# Mutating an antibody against a CHRD domain

The target was a CHRD domain-containing protein from Bacteroidota, possibly a single domain of a larger protein. The site consisted mostly of loops rich in proline and small residues, alongside a few strand positions.

Target sequence: MRGPKLTALLSSFSLLLILSSCDRDTQNDTNDTVRAKGVIINGAQSVPANTSAGTGTLDLVYSKATKTLTYTFNWSGLSGPAVAGNIHGLASRGTVALPPPLGTYASGVAQVLWSTSAPKGAAGSYSGTLLVDGVVIKEDDLLAGKYYVNIVTQARPTGEIRGQIEF

Starting antibody Fv: VH: QVKLVESGGGVVQPGRSLRLSCEASGFTFSDYNMHWVRQAPGKGLEWVAVITFQEGLKYYADSVKGRFTISRDNSKNTVFMQMDSLRAEDTAVYYCHRTEGGPLWYFDYWGQGTLVTVSS VL: DIQMTQSPSTLSASVGDRVTITCRASQFINDFLAWYQQKPGKAPKLLIYKAFLLQSGVPSRFSGSGSETHFTLTISSLQPDDVATYYCQEYRSGAPTFGQGTKVEIK

The two are predicted to dock like this:
């Protein structure tokens, strides 16, 4: 009785939302995939915040079945070449990743995206994956928004724009 | 114009204490981690301690752990180091440093330092 | 802890020579490496960070290269003003650690 009635009500609401052409997943309730689209990357998220004209957006897909975060982001308007890009952790919005023993990852970096030997332009895009292995990268930390993208320029060597990885 | 001015050095006997100060200007002090780095006469550089800009977390080199205490007063733009149970091997010029918040602990500005001499 | 080893300990060269100093890390440090110059009687000065990037005001004859565990500081044409001790420093993890230094002299 409980399951069928609840399922029917949720199915009705989900179908109605699908018919309104918003095929965004239901808020982490019925499938193994967690998504976010258009997550903002900017200087206001940097710590300390800055007034960079640089901006970007970050699209995220996390599969619980494969334990894989797939991310795609773009940026434009940086003060110069993007000399490095990283995913940092663990840090909530408004805080910064620290190295051991004060923090979790060497240099505060969970994944190097590109280094100073292979810079990108003041505008560009990047796609990649992050394995959530339950040891180095933990699902609870990812879903709690403890990771962020950071894009580095010569003018801002600690990071010009930042995007918190949030669902 | 970043400025870091270390003070409080002097000559002391082993087992005694000193307190170092570092006054900072030309940047938003509360946005920066503060560090101490030392150099024994005629020797290389050794990192000593950090206090983070958020939450005031502290971390020390093994050589000073338990004897030295780093602290900061953001209202005075000042970082301190209380040095207890001083030993001859603590003889060095002590430099304070800033690192912009986060994990990138390279030292972009160096003051003149303050000399600590521990001798009987 | 990460240990940083520089070579050579002392280097003598003539004005105009290309000078190379190496720095090896005991562990992978990616490109989280800085180089410092310390002239006699003076405090150190940052030359290079992120293994490659010149600090503002540093002459273009200085360059850095390398990644992972092997790094090089190069002075393309040695000048009298470059007489100093040079230190590498990692900032990948834990307590930052410095190399023991390389003293550069003019013959």
């Amino acid at each position: 009785m409980r399951g069928p009635k609840l399922t029917a009500l949720l199915s009705s609401f989900s179908l109605l939302l699908i018919l309104s052409s918003c095929d965004r997943d239901t808020q982490n309730d019925t499938n193994d995939t967690v998504r976010a689209k258009g997550v903002i990357i900017n200087g206001a998220q940097s710590v300390p915040a800055n007034t960079s004209a640089g901006t970007g957006t970050l699209d995220l897909v996390y599969s619980k079945a494969t334990k894989t975060l797939t991310y795609t982001f773009n940026w434009s308007g940086l003060s110069g070449p993007a000399v490095a890009g990283n995913i940092h952790g663990l840090a909530s919005r408004g805080t910064v990743a620290l190295p051991p023993p004060l923090g979790t990852y060497a240099s505060g970096v969970a994944q190097v995206l590109w280094s100073t030997s292979a810079p990108k332009g003041a505008a560009g895009s990047y796609s990649g994956t992050l394995l959530v292995d339950g040891v180095v990268i933990k699902e609870d930390d990812l879903l709690a928004g403890k990771y962020y993208v950071n894009i580095v320029t010569q003018a801002r060597p600690t990071g010009e724009i930042r995007g918190q990885i949030e669902f | 114009q970043v400025k870091l001015v270390e003070s409080g050095g002097g000559v002391v006997q082993p087992g005694r204490s000193l307190r170092l100060s570092c006054e900072a200007s030309g940047f938003t002090f509360s946005d920066y981690n503060m560090h101490w780095v030392r150099q024994a006469p005629g020797k290389g550089l050794e990192w000593v301690a950090v206090i983070t800009f958020q939450e005031g977390l502290k971390y020390y080199a093994d050589s000073v752990k338990g004897r030295f205490t780093i602290s900061r007063d953001n209202s005075k733009n000042t970082v301190f180091m209380q040095m207890d149970s001083l030993r001859a091997e603590d003889t060095a010029v002590y430099y304070c440093h800033r690192t912009e918040g986060g994990p990138l602990w390279y030292f972009d500005y160096w003051g003149q330092g303050t000399l600590v001499t521990v001798s009987s | 802890d990460i240990q940083m080893t520089q070579s050579p300990s002392t280097l003598s060269a003539s004005v105009g020579d290309r000078v190379t100093i190496t720095c090896r890390a005991s562990q992978f440090i990616n490109d989280f490496l800085a180089w410092y110059q310390q002239k006699p009687g003076k405090a150190p000065k940052l030359l290079i960070y992120k293994a490659f990037l010149l600090q503002s005001g540093v002459p273009s004859r200085f360059s850095g290269s390398g990644s992972e565990t092997h790094f090089t500081l190069t002075i393309s044409s040695l000048q009298p003003d470059d007489v100093a001790t040079y230190y590498c420093q990692e900032y990948r993890s834990g307590a930052p650690t410095f190399g023991q230094g390389t003293k550069v002299e003019i013959k």

Every structure and binding outcome here was predicted by a model that assessed the interface, not measured. HC and LC mark the antibody's heavy and light chains, residues without a prefix belong to the target, and numbering is sequential along each chain.

At the start, CDR-H2 lay along the target loop from G94 to L102, while CDR-H3 reached from that loop to S107 and T158. The light chain met the target around S107, T116 and P157. Each mutant was built on the best design so far, the baseline, and compared with it.

## LC Y49E

The framework mutation LC Y49E underperformed the baseline by a wide margin in silico. The tyrosine had rested against P157, and glutamate still reached it. An aromatic face suits a proline ring, however, and a carboxylate probably made a poor substitute while being costly to remove from water.

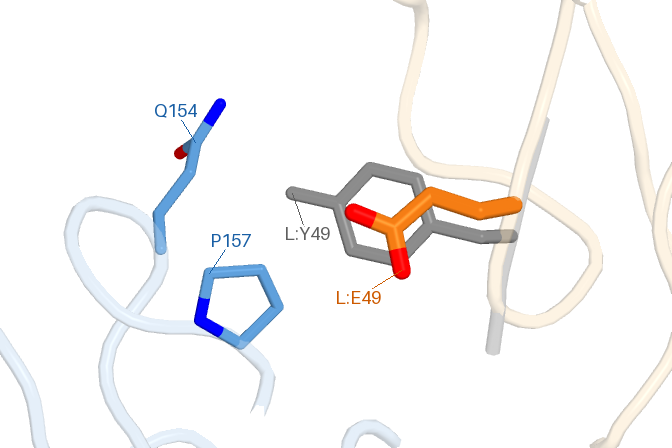
LC Y49E beside Q154 and P157, with the old side chain in gray, the new one in orange and target residues in blue. Dashes in these pictures mark polar contacts in a single prediction; the discussion ignores those that don't recur across predictions.

## HC Q54Y

In CDR-H2, HC Q54Y heavily underperformed in silico. Glutamine had hydrogen-bonded to the backbone of G94 and leaned on T95. The mutant could not be placed reliably on the target, so one could only infer that a rigid ring failed to replace a slender, flexible amide.

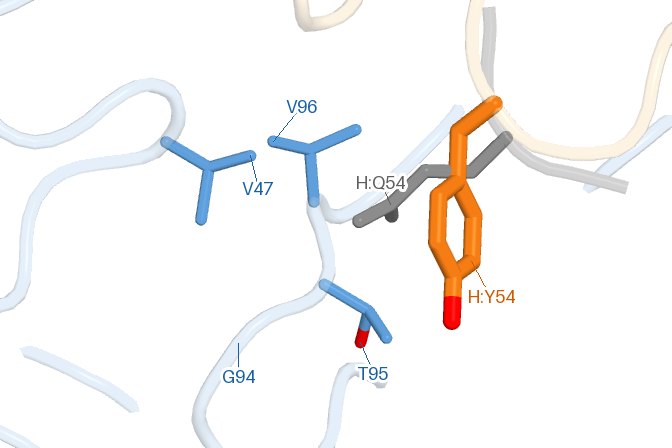
HC Q54Y with target residues V47, G94, T95 and V96.

## HC P103Y

HC P103Y, in CDR-H3, outperformed the starting design in silico and became the baseline. Proline had sat against L98, P99, S107 and G108, whereas tyrosine kept S107 and reached H88 on a strand. Elsewhere, HC Q54 gained a hydrogen bond to the V96 backbone and HC L104 met P157, although HC E100 lost its bond to T158. Extending an aromatic ring to the histidine may have outweighed the contacts given up.

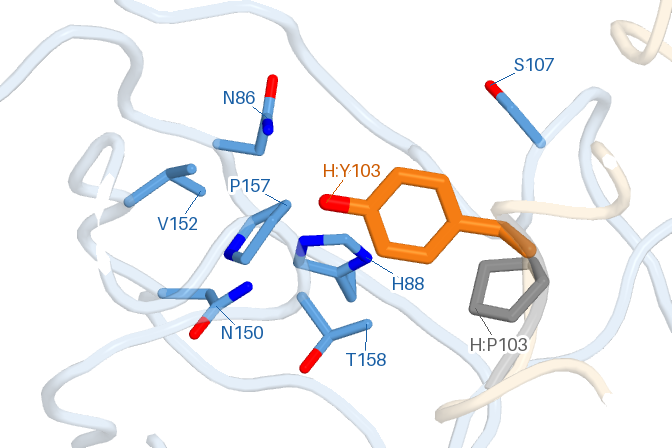
HC P103Y among target residues including N86, H88, S107 and V152.

## HC L104Y

Next door, HC L104Y underperformed the new baseline in silico. Leucine and tyrosine both contacted P157 and T158, so the larger side chain found no new partner, and HC T52 lost touch with L98. The added bulk may have nudged the heavy chain out of position.

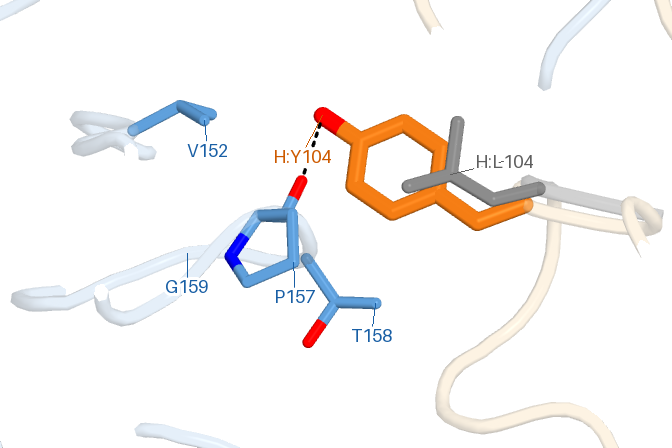
HC L104Y with target residues V152, P157, T158 and G159.

## HC F53L

With HC F53L, the antibody underperformed sharply in silico. This CDR-H2 phenylalanine had covered V47 and V96, a hydrophobic patch formed by separate target loops. The leucine mutant yielded no trustworthy arrangement of the complex. Leucine is also nonpolar, so the ring's reach or flat shape probably mattered.

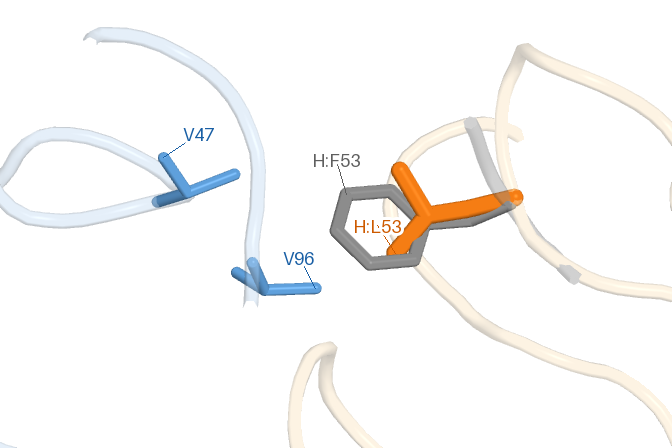
HC F53L beside the target's V47 and V96.

## HC L57I

HC L57I, also in CDR-H2, greatly underperformed in silico. Either isomer touched L102, but the mutant lost the contact of HC T52 with L98, the hydrogen bond from LC D31 to T116, and the packing of LC F52 on that threonine. Branching closer to the backbone may have shifted the loop, with effects reaching across both chains.

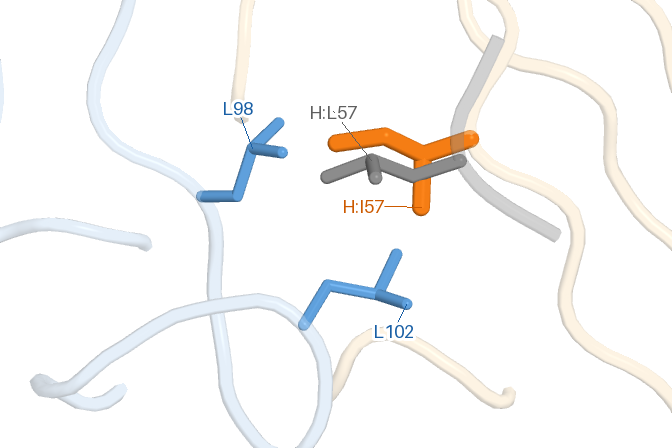
HC L57I with target residues L98 and L102.

## HC G102H

The CDR-H3 mutant HC G102H underperformed severely in silico. Glycine had only grazed the stretch from V96 to P99, and with histidine the model found no convincing placement. There may have been no room for a side chain, or the loop may have needed glycine's backbone freedom.

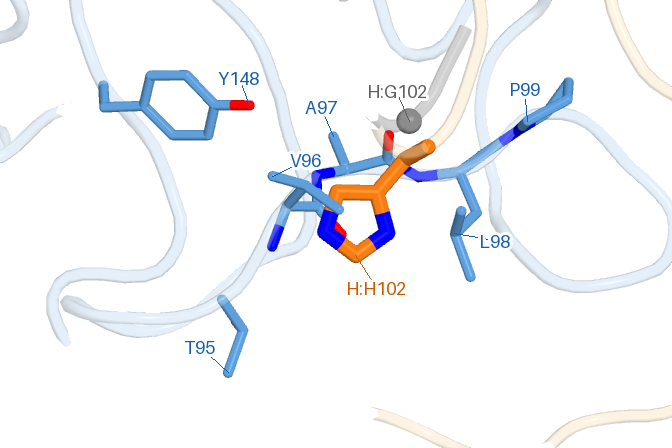
HC G102H laid onto the earlier design's pose, with target residues T95 to P99 and Y148.

## HC F53I

HC F53I underperformed the baseline by a long way in silico. Where phenylalanine had spanned V47 and V96, isoleucine held no lasting contact. Its neighbours suffered too, as HC T52 left L98 and HC Q54 lost its bond to the G94 backbone. Together with the leucine result, this suggested that hydrophobicity alone could not replace the ring.

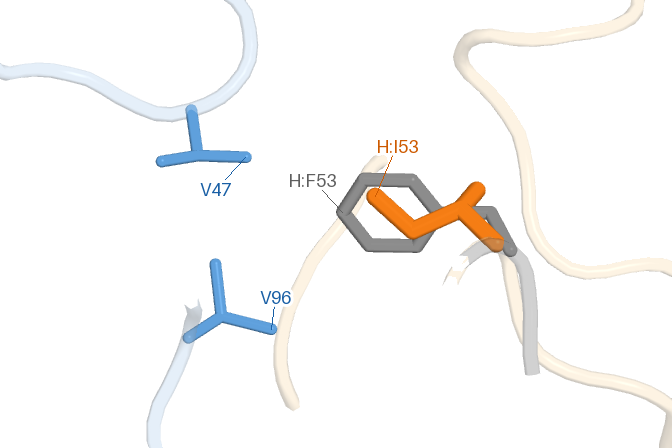
HC F53I beside the target's V47 and V96.

## HC G102A

In silico, HC G102A underperformed drastically. Adding just a methyl group where glycine had skimmed V96 to P99 left the complex without a dependable pose. Since alanine and histidine both fared so poorly, the likely requirement was glycine itself, for either close approach or loop shape.

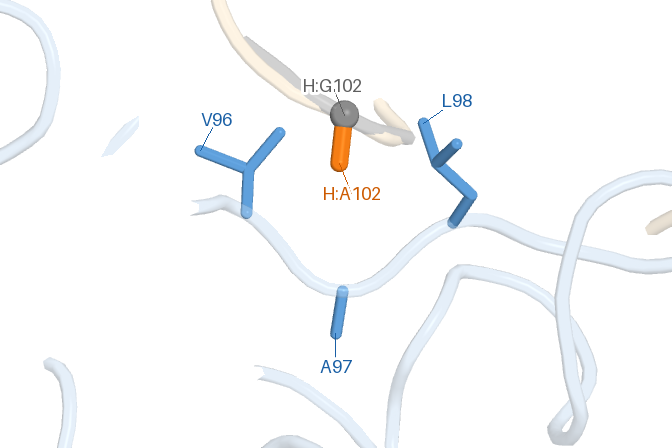
HC G102A with target residues V96, A97 and L98.

## LC R92Y

In CDR-L3, LC R92Y outperformed the baseline in silico and was carried forward with HC P103Y. Arginine had contacted A106 while its backbone hydrogen-bonded to the backbone of S107. Tyrosine preserved both interactions and also settled against S107. A flat ring plausibly covered these small, uncharged residues better than a flexible, charged chain.

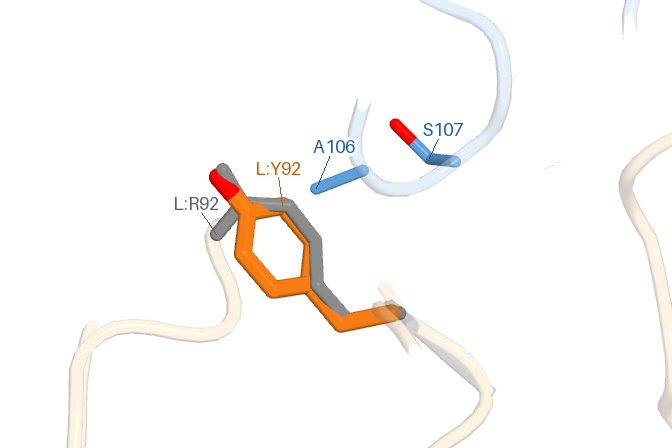
LC R92Y beside the target's A106 and S107.

## HC Y59W

The mutant carrying HC Y59W underperformed in silico. Tryptophan lay against P101 and L102, just as this CDR-H2 tyrosine had. The larger ring gained no partner, but the contacts did not explain the decline.

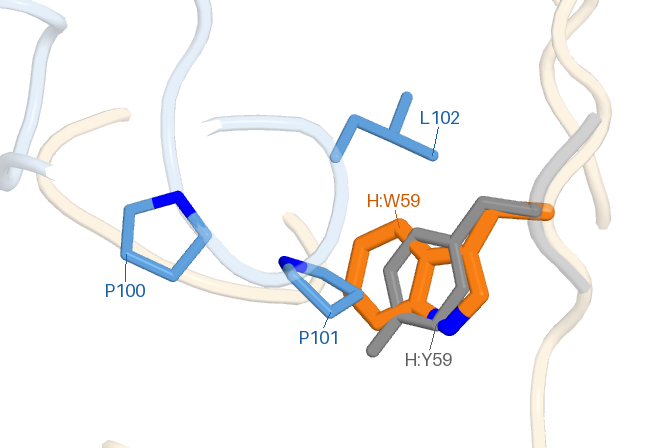
HC Y59W with target residues P100, P101 and L102.

## LC Y91T

LC Y91T outperformed in silico, joining HC P103Y and LC R92Y in the baseline. This CDR-L3 tyrosine had made no consistent target contact, whereas the threonine's backbone hydrogen-bonded to S107. HC Y103 gained a hydrogen bond to N86, and HC E100 recovered its contact with P48 and its bond to T158.

In exchange, packing was lost between HC L57 and L102, HC Y103 and S107, and HC L104 and P157. The benefit was probably indirect, with a smaller side chain letting CDR-L3 and CDR-H3 settle into better hydrogen-bonding positions.

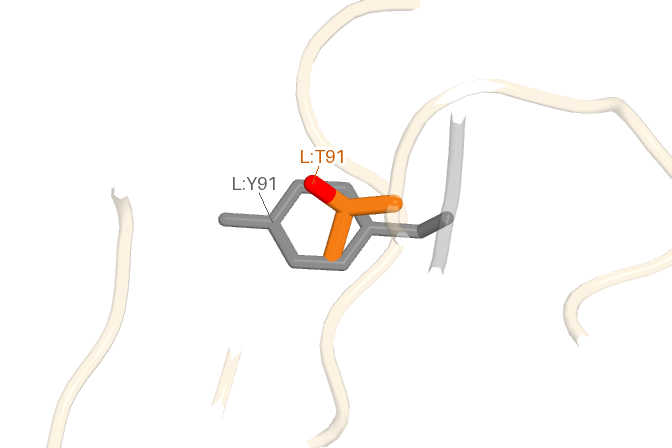
LC Y91T, with no target residue near enough to be drawn.

## HC T52Y

Back in CDR-H2, HC T52Y strongly underperformed in silico. Tyrosine kept threonine's contact with L98 and added L102, while HC Y59 lost its own hold on L102. HC Y103 regained S107 but gave up V109 and its bond to N86. Further gains, HC L104 against T158 and an LC Y49 bond to the Q154 backbone, did not compensate. The large ring seemed to displace a neighbour and disturb the fit of CDR-H3.

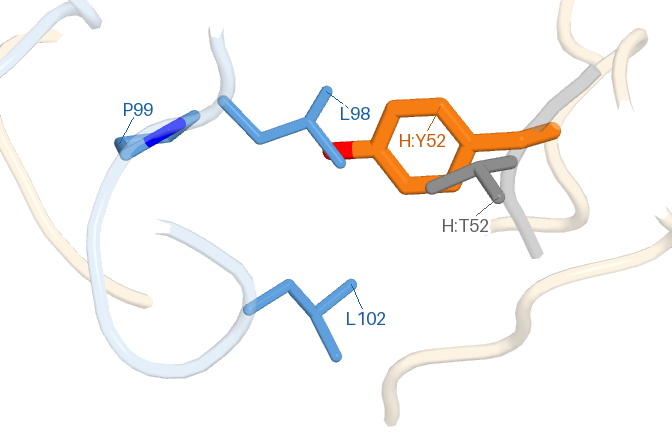
HC T52Y with target residues L98, P99 and L102.

## HC L104Y on the updated baseline

Tried in this changed setting, HC L104Y again underperformed in silico. Both leucine and tyrosine now bonded to S107 through their backbone. HC L57 picked up L102 and HC Y106 picked up P157, but T116 lost its hydrogen bond with LC K50 and its contact with LC L53. In both settings, tyrosine added no contact of its own and appeared to unsettle distant ones.

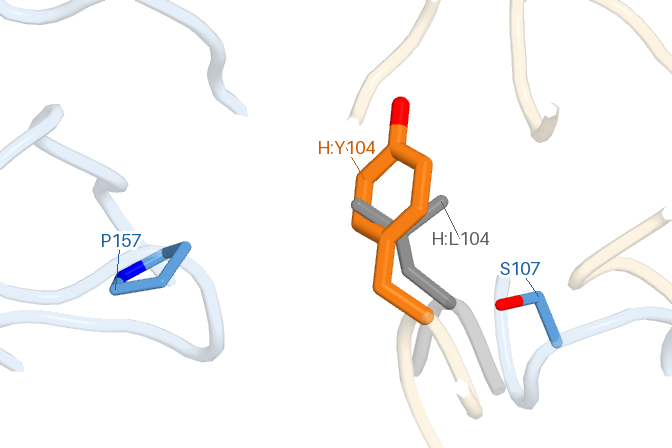
HC L104Y beside the target's S107 and P157.

## LC Y49V

LC Y49V performed about level with the baseline in silico and was not kept. Valine only brushed P157, where tyrosine had packed, and LC K50 lost its bond to T116. However, HC Y106 came into contact with P157 and T158, perhaps making up the difference. The earlier glutamate result therefore probably reflected charge more than loss of the ring, although the baselines differed.

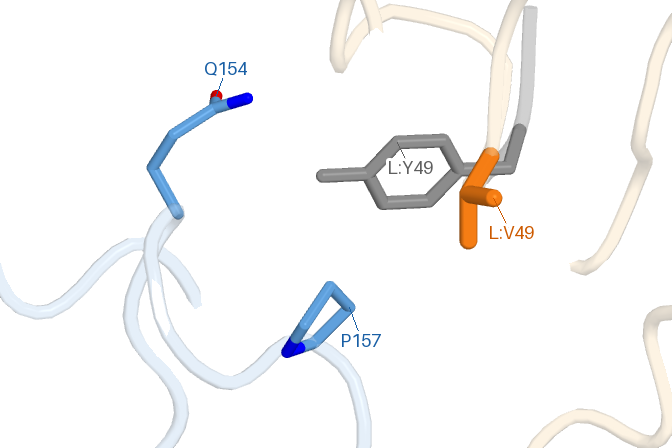
LC Y49V with target residues Q154 and P157.

## LC D31L

The CDR-L1 mutation LC D31L left the antibody greatly underperforming in silico. Aspartate had hydrogen-bonded to T116, which leucine's side chain could not do, and leucine scarcely reached it. LC K50 lost its bond to T116 as well, LC F52 slipped off that residue, and HC T52 left L98, although HC W105 gained L102. The aspartate may have anchored the light chain around this threonine.

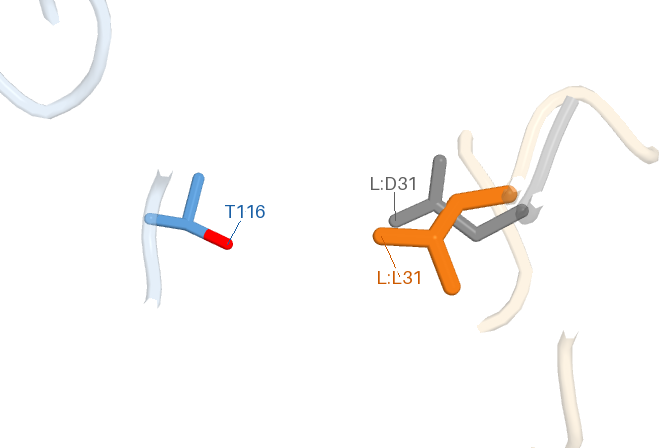
LC D31L beside the target's T116, with the old binder laid onto the new pose.

## LC S93E

LC S93E, in CDR-L3, underperformed by a large margin in silico. Serine had lightly touched P99 and P100, whereas glutamate lay against A106. HC L57 gained L102, but HC T52 lost L98, and HC E100 lost both P48 and its bond to T158. A longer, charged side chain probably fitted poorly beside this largely nonpolar loop.

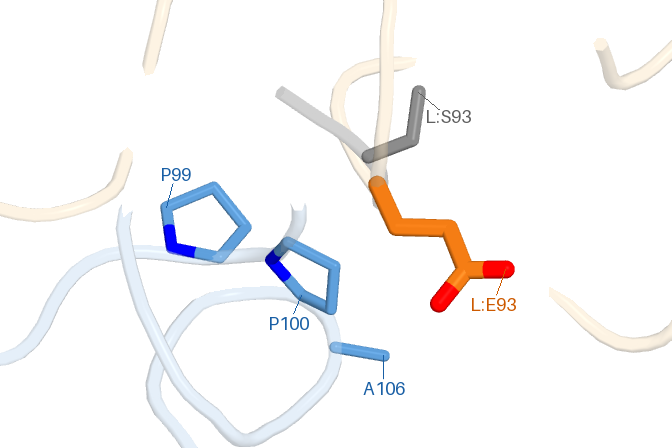
LC S93E with target residues P99, P100 and A106.

## HC P103Y, LC Y91T and LC R92Y together

The best design combined these three mutations. It far outperformed the starting antibody in silico, and its interface was predicted with confidence.

Final sequence: VH: QVKLVESGGGVVQPGRSLRLSCEASGFTFSDYNMHWVRQAPGKGLEWVAVITFQEGLKYYADSVKGRFTISRDNSKNTVFMQMDSLRAEDTAVYYCHRTEGGYLWYFDYWGQGTLVTVSS VL: DIQMTQSPSTLSASVGDRVTITCRASQFINDFLAWYQQKPGKAPKLLIYKAFLLQSGVPSRFSGSGSETHFTLTISSLQPDDVATYYCQETYSGAPTFGQGTKVEIK

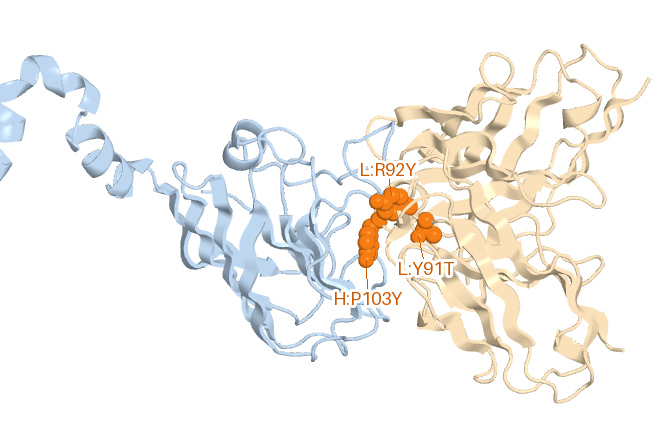
The whole final complex, with the target in pale blue, the antibody in pale orange and the side chains changed from the start as orange spheres.

## What this target wanted from a binder

The predictions favored aromatic rings in particular places: HC F53 across V47 and V96, LC Y92 against A106, and HC Y103, which finally hydrogen-bonded to N86 and nestled among H88, V109, V152 and T158. They also favored polar side chains as anchors, with HC Q54 bonding to the G94 and V96 backbone, HC E100 to T158, and LC D31 and LC K50 to T116. S107 was held by the backbones of HC L104, LC T91 and LC Y92.

Around these contacts, the predictions preferred compact residues, namely HC G102, HC T52, LC T91 and LC S93. They disfavored larger rings at HC Y59, tyrosine in place of HC Q54 or HC L104, isoleucine for HC L57, aliphatic replacements for HC F53 or LC D31, and glutamate at LC Y49 or LC S93. Overall, predicted binding improved when a ring reached new surface without crowding its neighbours, or when a smaller residue appeared to let the loops form their hydrogen bonds.